# Editing a nanobody against a Synergistaceae peptidase M15A domain protein

An arginine projected from one helix of the target, with an aspartate beside it and a hydrophobic patch nearby. This site belonged to a peptidase M15A C-terminal domain-containing protein from Synergistaceae, and the binder was a nanobody (VHH). All structures and binding outcomes here were computed, not measured.

Target sequence: MADLRRFKCRCCGECRMDPRYLKLFDALEDRWGPLRVTSGYRCQRHNRAVGGVAHSLHTKGLAADVACVKARQPELGEMAKALGFNQVVLYPMRGFVHLGVKT

Starting nanobody: QVQLQESGGGLVQPGGSLRLSCAASGRISSDSLSSWFRQAPGKEREFVAVADGYRGTKFYADSVQGRFTVSRDDAKNTVYLQMNSLKPEDTAVYYCAILSEGPSGTWKRYWGQGTQVTVSA

Predicted structure:
């Protein structure tokens, strides 16, 4: 896991990513290729500001949203699930995939 | 195409062990992702373990970490799940799933039909 800056909360700069999540994300990138993180860790204030649910995995460092064109989202989702991501939500009209790990 | 058949399930007492096998027929890429999932009655199917053929890495769900071991035997086209220190909450149908690259570079997931594991006194 080379660059954690892409996971920083956009409002406060904190990056409280779970280390096990990061290893899993690195495995996904090894297989898929580079992923552009559009939302990583969210502090509680930022999570509320963007309309996130109170117990969002983003506030726990257990989720990231990655840019992905509609046509490729199903394949990315299946690869993520195969690696152990268990909260995978596709947003074809918004151009991203939510990659989370519920514990 | 590819067909997967699980075996090795059964009834076992708490604290016991079982070894599940998943035999594949047909072509599987050497860098496939070989995963185990399980589904208990009334619950969602959940991830258990994966053996990543690309780098040989393995990942486990927290609930099984330290008790289960996933492995691959590429010569036999078979994936294994060694389950030790079994608990009643491990009772489920266990499914093998393999994500393999097809001829055009598109990844496809194949599922087995499942094998029942029951842990009860």
């Amino acid at each position: 896991m080379a660059d954690l800056r892409r996971f920083k909360c956009r409002c406060c700069g904190e990056c409280r990513m779970d280390p096990r999540y990061l290893k899993l994300f690195d495995a996904l990138e090894d297989r898929w290729g580079p992923l552009r993180v559009t939302s990583g860790y969210r502090c509680q204030r930022h999570n509320r500001a963007v309309g996130g649910v109170a117990h969002s995995l983003h506030t726990k460092g257990l989720a990231a949203d990655v840019a992905c064109v509609k046509a490729r989202q199903p394949e990315l989702g299946e690869m993520a699930k195969a690696l152990g991501f268990n909260q995978v939500v596709l947003y074809p009209m918004r151009g991203f995939v939510h990659l989370g790990v519920k514990t | 195409q590819v067909q997967l058949q699980e075996s090795g399930g059964g009834l076992v007492q708490p604290g016991g062990s079982l070894r599940l096998s998943c035999a594949a027929s047909g072509r599987i890429s050497s860098d496939s992702l070989s995963s185990w999932f399980r589904q208990a009655p009334g619950k969602e199917r959940e991830f258990v373990a994966v053996a990543d053929g690309y780098r040989g890495t393995k990942f486990y769900a927290d609930s099984v970490q330290g008790r289960f071991t996933v492995s691959r035997d590429d010569a036999k086209n078979t994936v294994y799940l060694q389950m030790n220190s079994l608990k009643p909450e491990d009772t489920a149908v266990y499914y093998c799933a393999i994500l393999s690259e097809g001829p055009s570079g598109t990844w496809k997931r194949y599922w087995g039909q499942g094998t029942q594991v029951t842990v009860s006194a």

Residues were numbered sequentially along each chain, not by an antibody scheme. Every edit was made in the binder, and each candidate was built on, and compared with, the best design so far.

## L33->I and T57->R

L33 in CDR1 lay against target R31, A82 and L83, while T57 in CDR2 had no steady contact. With L33->I and T57->R, the predicted interaction was greatly reinforced, and both edits were kept.

I33 retained the same partners. R57 reached target D26 and A27 and formed a salt bridge with D30. That charge pairing plausibly helped, although neither edit was tested alone.

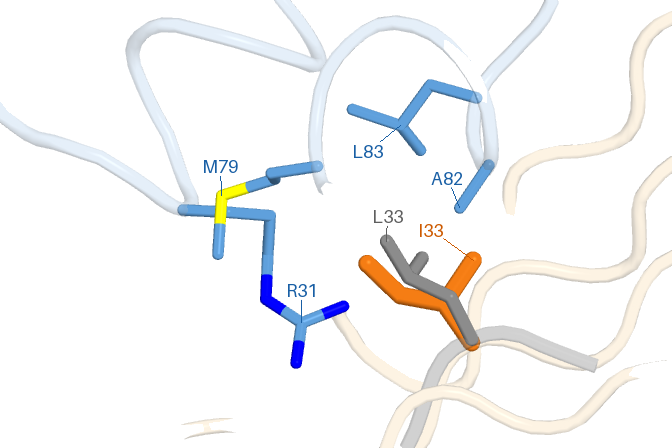
L33->I beside target R31, A82 and L83, with the old side chain gray, the new one orange and target residues blue. Each close-up shows one of several predicted models, with close polar atoms joined by dashes; the text goes by what most predictions agree on, which may be fewer bonds.

## G53->S and R109->H

G53 in CDR2 grazed target R31, and R109 in CDR3 paired with target E78 and rested on A82. G53->S with R109->H was predicted to favor complex formation, and both were carried forward.

S53 hydrogen-bonded to target R31, as did the backbone of binder S32. H109 held target E78 by a hydrogen bond. The added bonds to the arginine may have outweighed the lost salt bridge.

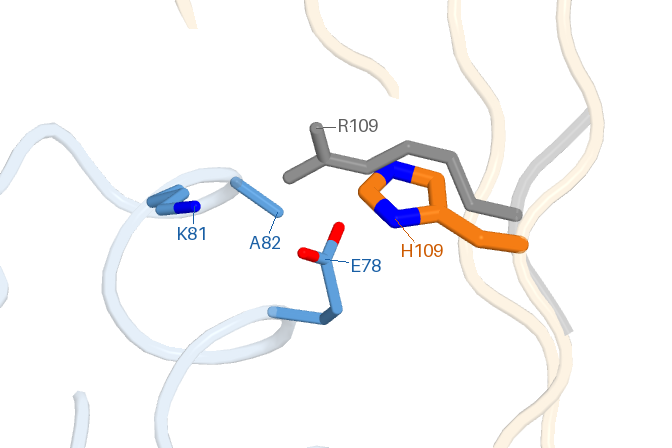
R109->H beside target E78, K81 and A82.

## G102->S and T106->R

In CDR3, G102 had no steady partner and T106 only brushed target E75. The G102->S, T106->R variant engaged the modelled target about as strongly as the best design so far and was not kept. Contacts at both positions were unchanged, which probably explained the tie.

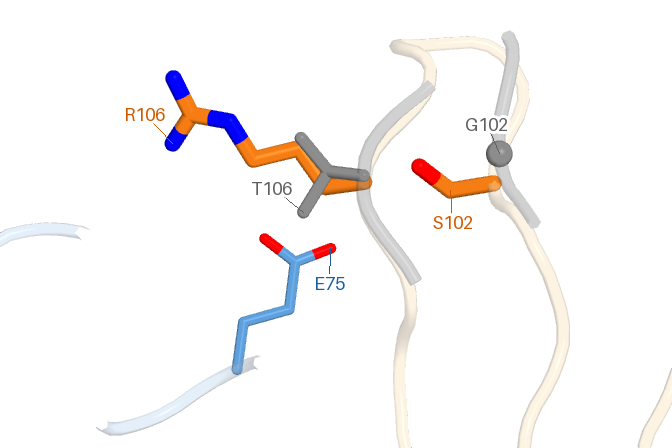
T106->R and G102->S with target E75.

## Y54->R and T106->R

Y54 in CDR2 leaned on target D30 and R31, and T106 skimmed target E75. The predicted outcome for Y54->R with T106->R was roughly a wash, so the pair was set aside.

R106 formed a salt bridge with target E75. R54 bonded to the backbone of target D30 but sat near the positive R31, and binder R57 switched its salt bridge from target D30 to D26. Gains and costs may have cancelled.

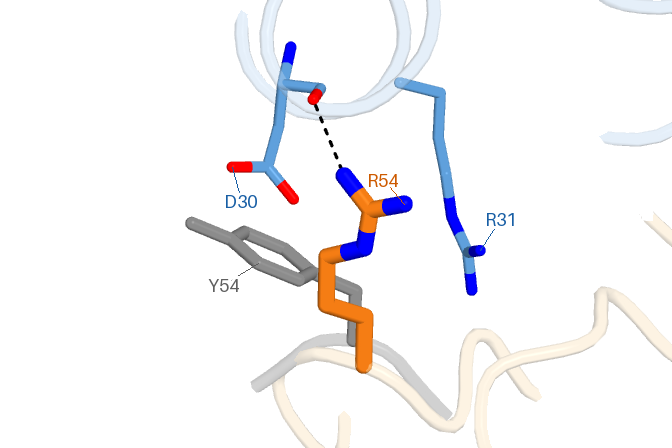
Y54->R beside target D30 and R31.

## F59->R and W107->Y

F59 in CDR2 covered target K23, L24 and A27, and W107 in CDR3 lay on target E75 and M79. The computed effect of F59->R with W107->Y was unfavorable, and neither was retained.

R59 touched only target L24. Y107 kept a backbone hydrogen bond to target E75 but packed against M79 alone. Reduced packing at both positions was the likely cost.

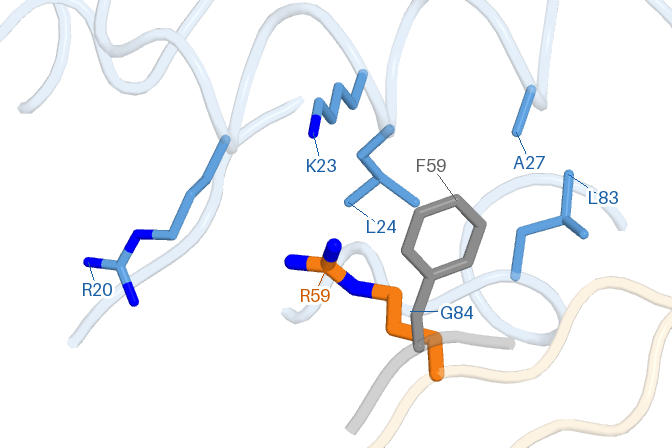
F59->R beside target K23, L24 and A27.

## D31->S, I33->T, Y54->F and T106->S

Binder D31, I33 and Y54 all touched target R31, the first through a salt bridge, while T106 grazed target E75. With D31->S, I33->T, Y54->F and T106->S, the predicted interaction was severely undermined, and the candidate was dropped.

No reliable pose emerged. Removing a negative charge and shrinking a hydrophobic side chain were possible causes.

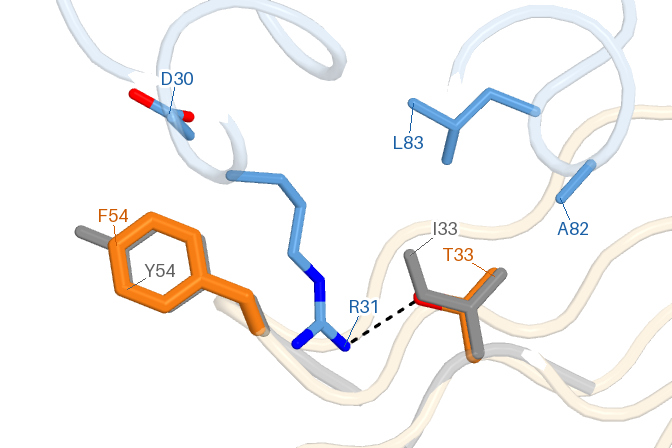
I33->T and Y54->F with target D30, R31, A82 and L83.

## S32->E, I33->Y, R57->N and F59->D

Binder S32 and I33 met target R31, R57 paired with target D30, and F59 covered the patch around target L24. Together, S32->E, I33->Y, R57->N and F59->D were predicted to disfavor complex formation heavily and were discarded.

The binder could not be placed with confidence. Tyrosine may have crowded position 33, and aspartate was probably a poor substitute for a nonpolar ring.

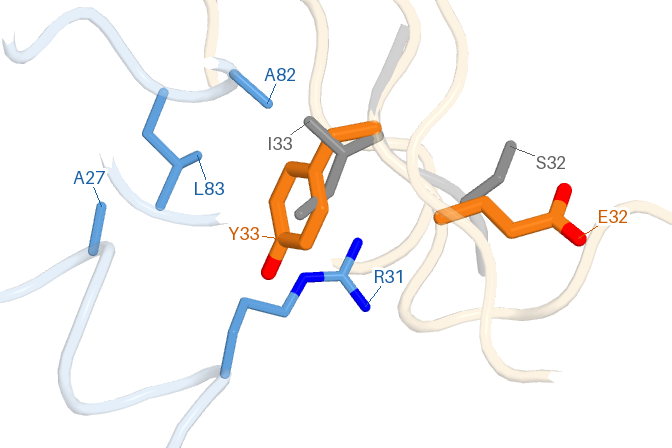
I33->Y and S32->E, laid onto the earlier design's pose, with target A27, R31, A82 and L83.

## D52->W and L99->W

D52 in CDR2 paired with target R31 and touched L83, while L99 in CDR3 sat on target M79 and A82. The D52->W, L99->W variant was predicted to engage far less strongly and was rejected.

Its pose was uncertain. Two bulky rings may not have fitted, and one replaced a charge partner of the target arginine.

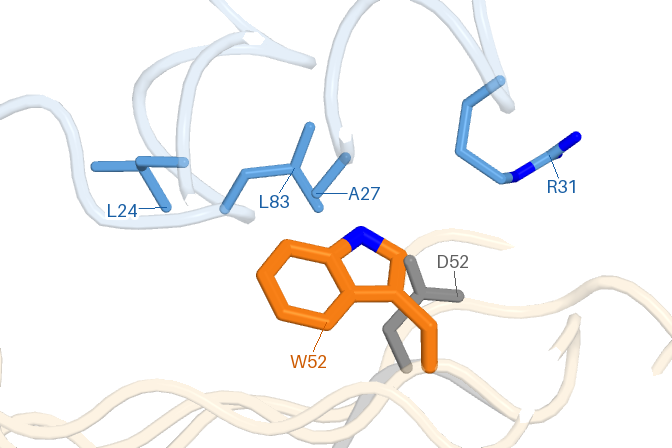
D52->W beside target L24, A27, R31 and L83.

## S34->M, Y54->R, E101->M and T106->R

S34 in CDR1 and E101 in CDR3 had no steady contacts. Y54 rested on target D30 and R31, and T106 brushed target E75. The predicted outcome for S34->M, Y54->R, E101->M and T106->R was a gain, and all four were kept.

R54 again bonded to the backbone of target D30, R106 lay against target E75, and binder R57 added packing on target D30. The two arginine edits alone had tied, which implicated one or both methionines. Neither touched the target steadily, so the contacts did not explain their role.

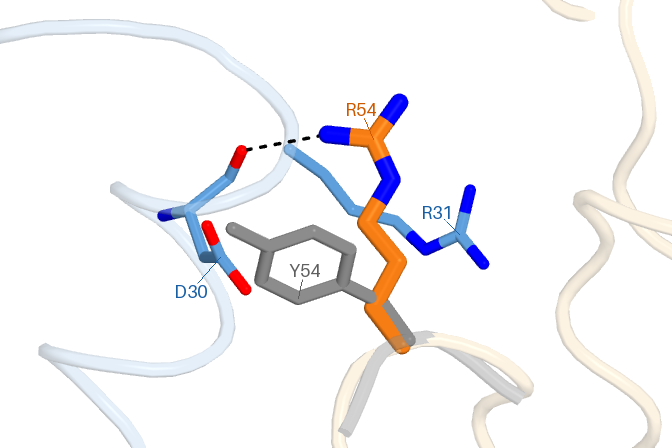
Y54->R with target D30 and R31.

## V50->I, R57->I, L99->M and W107->Y

V50 in CDR2 touched target L83, R57 paired with target D30, and binder L99 and W107 shared target M79. The computed effect of V50->I, R57->I, L99->M and W107->Y was strongly unfavorable, and none was adopted.

The model gave no dependable pose. Losing a salt bridge while reshaping three packing residues may have spoiled the fit.

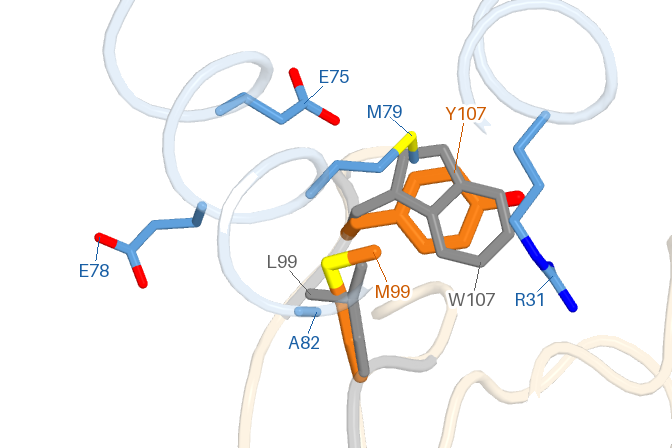
L99->M and W107->Y, laid onto the earlier design's pose, with target E75, E78, M79 and A82.

## S32->Q and F59->L

S32 made a backbone hydrogen bond to target R31, and F59 spanned target K23, L24 and A27. Owing to S32->Q and F59->L, the modelled interaction was weakened, and both were dropped.

Q32 lost the hydrogen bond, L59 reached only target K23, and binder D31 lost its salt bridge. Leucine seemed unable to cover the same surface as the ring.

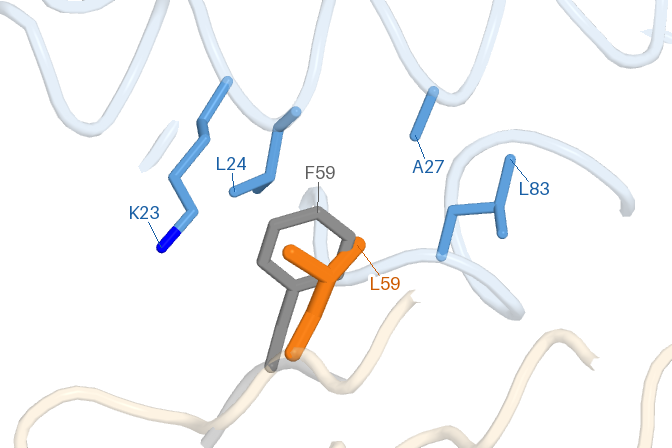
F59->L beside target K23, L24, A27 and L83.

## I33->L, V50->P, D52->E and R54->Y

Binder I33, V50 and D52 shared target L83, D52 paired with target R31, and R54 bonded to target D30. I33->L, V50->P, D52->E and R54->Y were expected to disfavor the complex sharply and were not kept.

L33 preserved its position's contacts and Y54 settled on target D26, A27 and D30, but P50 and E52 had no steady partners. Binder D31, S53 and R55 also lost polar bonds. Proline or the longer acid may have distorted CDR2.

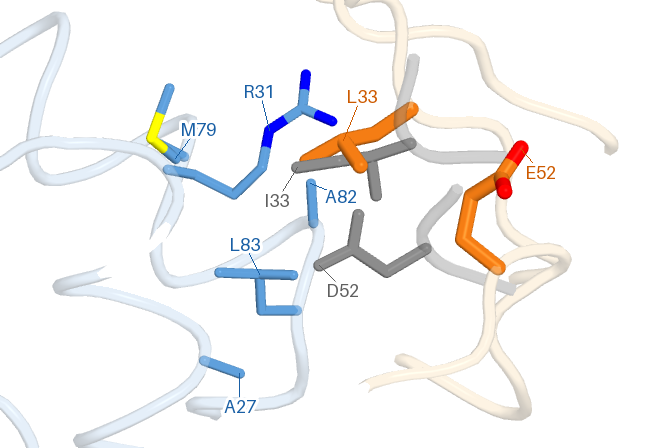
I33->L and D52->E with target R31, A82 and L83.

## R55->T and R106->L

R55 in CDR2 formed a salt bridge with target D30, and R106 rested on target E75. The R55->T, R106->L variant engaged less strongly in the model and was set aside.

L106 still touched target E75, whereas T55 scarcely reached target D30. Binder R54 took over that salt bridge, but binder D31 lost its own to target R31. The net loss of charge pairing may have mattered.

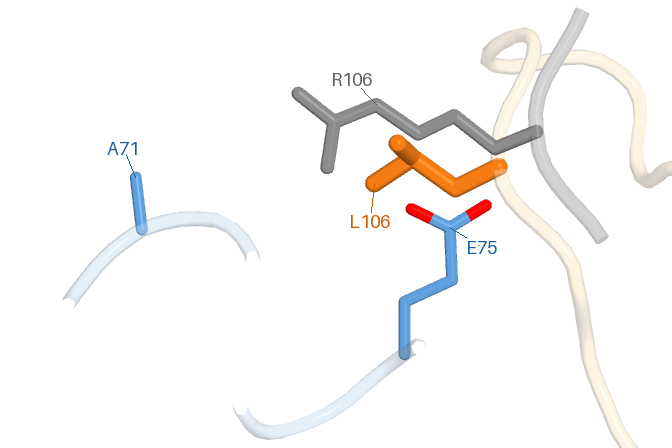
R106->L beside target A71 and E75.

## S53->H and F59->M

S53 hydrogen-bonded to target R31, and F59 lay across target K23, L24 and A27. The predicted outcome for S53->H with F59->M was a loss, so neither was carried forward.

H53 had no steady contact, and M59 traded target K23 for L83. The missing hydrogen bond, the shifted packing or both could have been responsible.

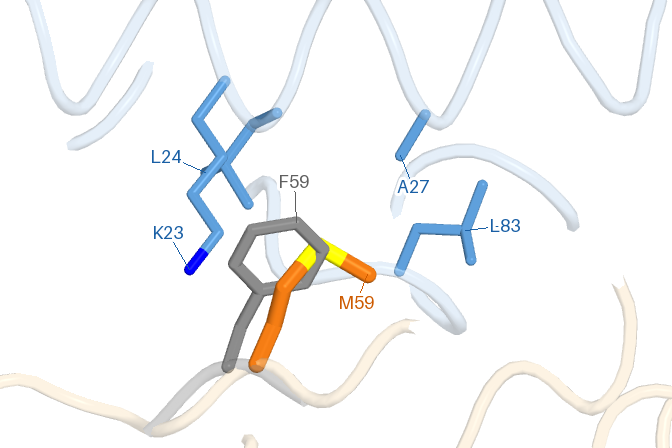
F59->M beside target K23, L24, A27 and L83.

## D31->T and R57->L

Binder D31 and R57 formed salt bridges with target R31 and D30, respectively. The computed effect of D31->T with R57->L was unfavorable, and the pair was discarded.

T31 made only a backbone hydrogen bond to target R31, and L57 grazed target L24 and A27. Binder S35 and S53 lost hydrogen bonds too. A new salt bridge from binder R54 to target D30 apparently did not compensate.

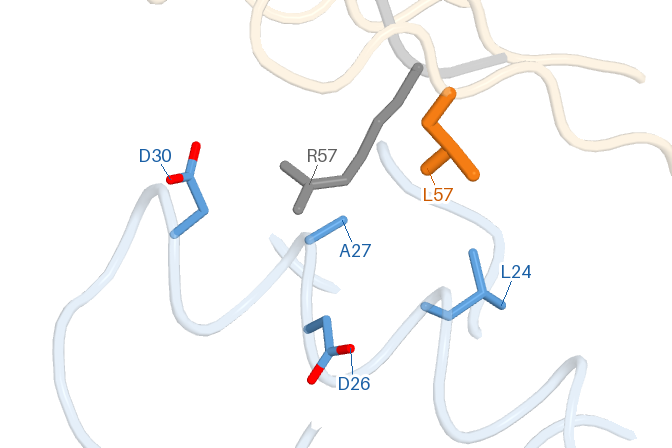
R57->L beside target L24, D26, A27 and D30.

## D52->R and R54->K

D52 paired with target R31, and R54 bonded to the backbone of target D30. With D52->R and R54->K, the predicted interaction was greatly undermined, and both were rejected.

R52 found a salt bridge with target D30, but K54 had no steady contact, and binder D31, S32 and S53 lost their bonds to target R31. Reversing a charge beside that arginine probably disrupted the network around it.

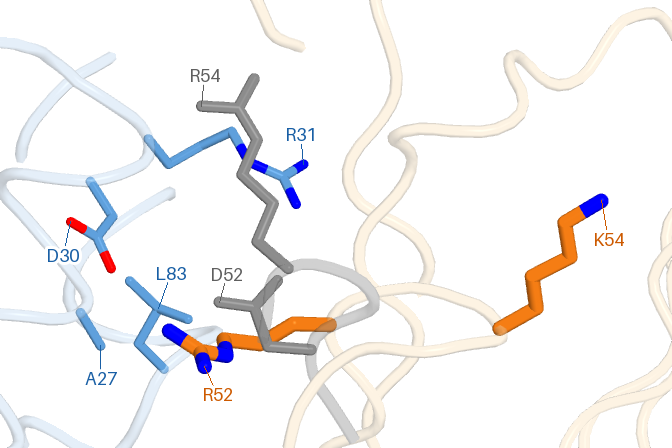
D52->R and R54->K with target A27, D30, R31 and L83.

## The accumulated edits

The best design overall carried L33->I, S34->M, G53->S, Y54->R, T57->R, E101->M, T106->R and R109->H. It was predicted to bind far better than the starting nanobody, with a confidently modelled interface.

Final sequence: QVQLQESGGGLVQPGGSLRLSCAASGRISSDSIMSWFRQAPGKEREFVAVADSRRGRKFYADSVQGRFTVSRDDAKNTVYLQMNSLKPEDTAVYYCAILSMGPSGRWKHYWGQGTQVTVSA

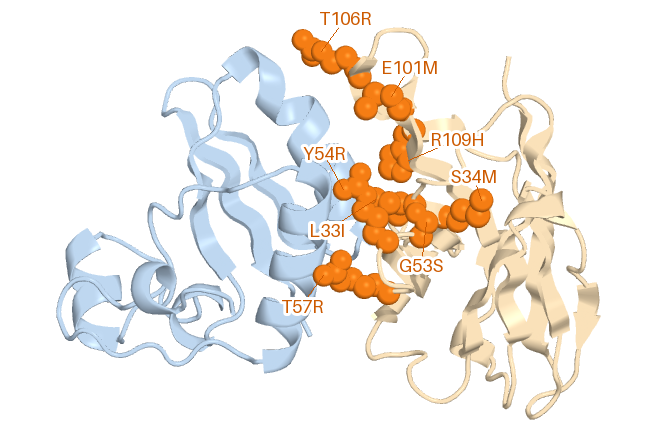
The whole final complex, with the target pale blue, the binder pale orange and side chains that differ from the start as orange spheres.

Because edits came in groups, preferences at single positions remained inferences. The predictions favored surrounding target R31 with acidic and small polar residues, namely binder D31, D52, S32 and S53, and meeting the neighboring target D30 with arginines at binder positions 55 and 57.

They also favored medium-sized aliphatic side chains at binder positions 33, 50 and 99 over target M79, A82 and L83. On either side, binder F59 covered target K23, L24 and A27, and binder W107 covered target E75 and M79. The changes to avoid, on these predictions, were replacing those two rings, adding bulk or positive charge at binder position 52, and removing the charge partners of target D30 and R31.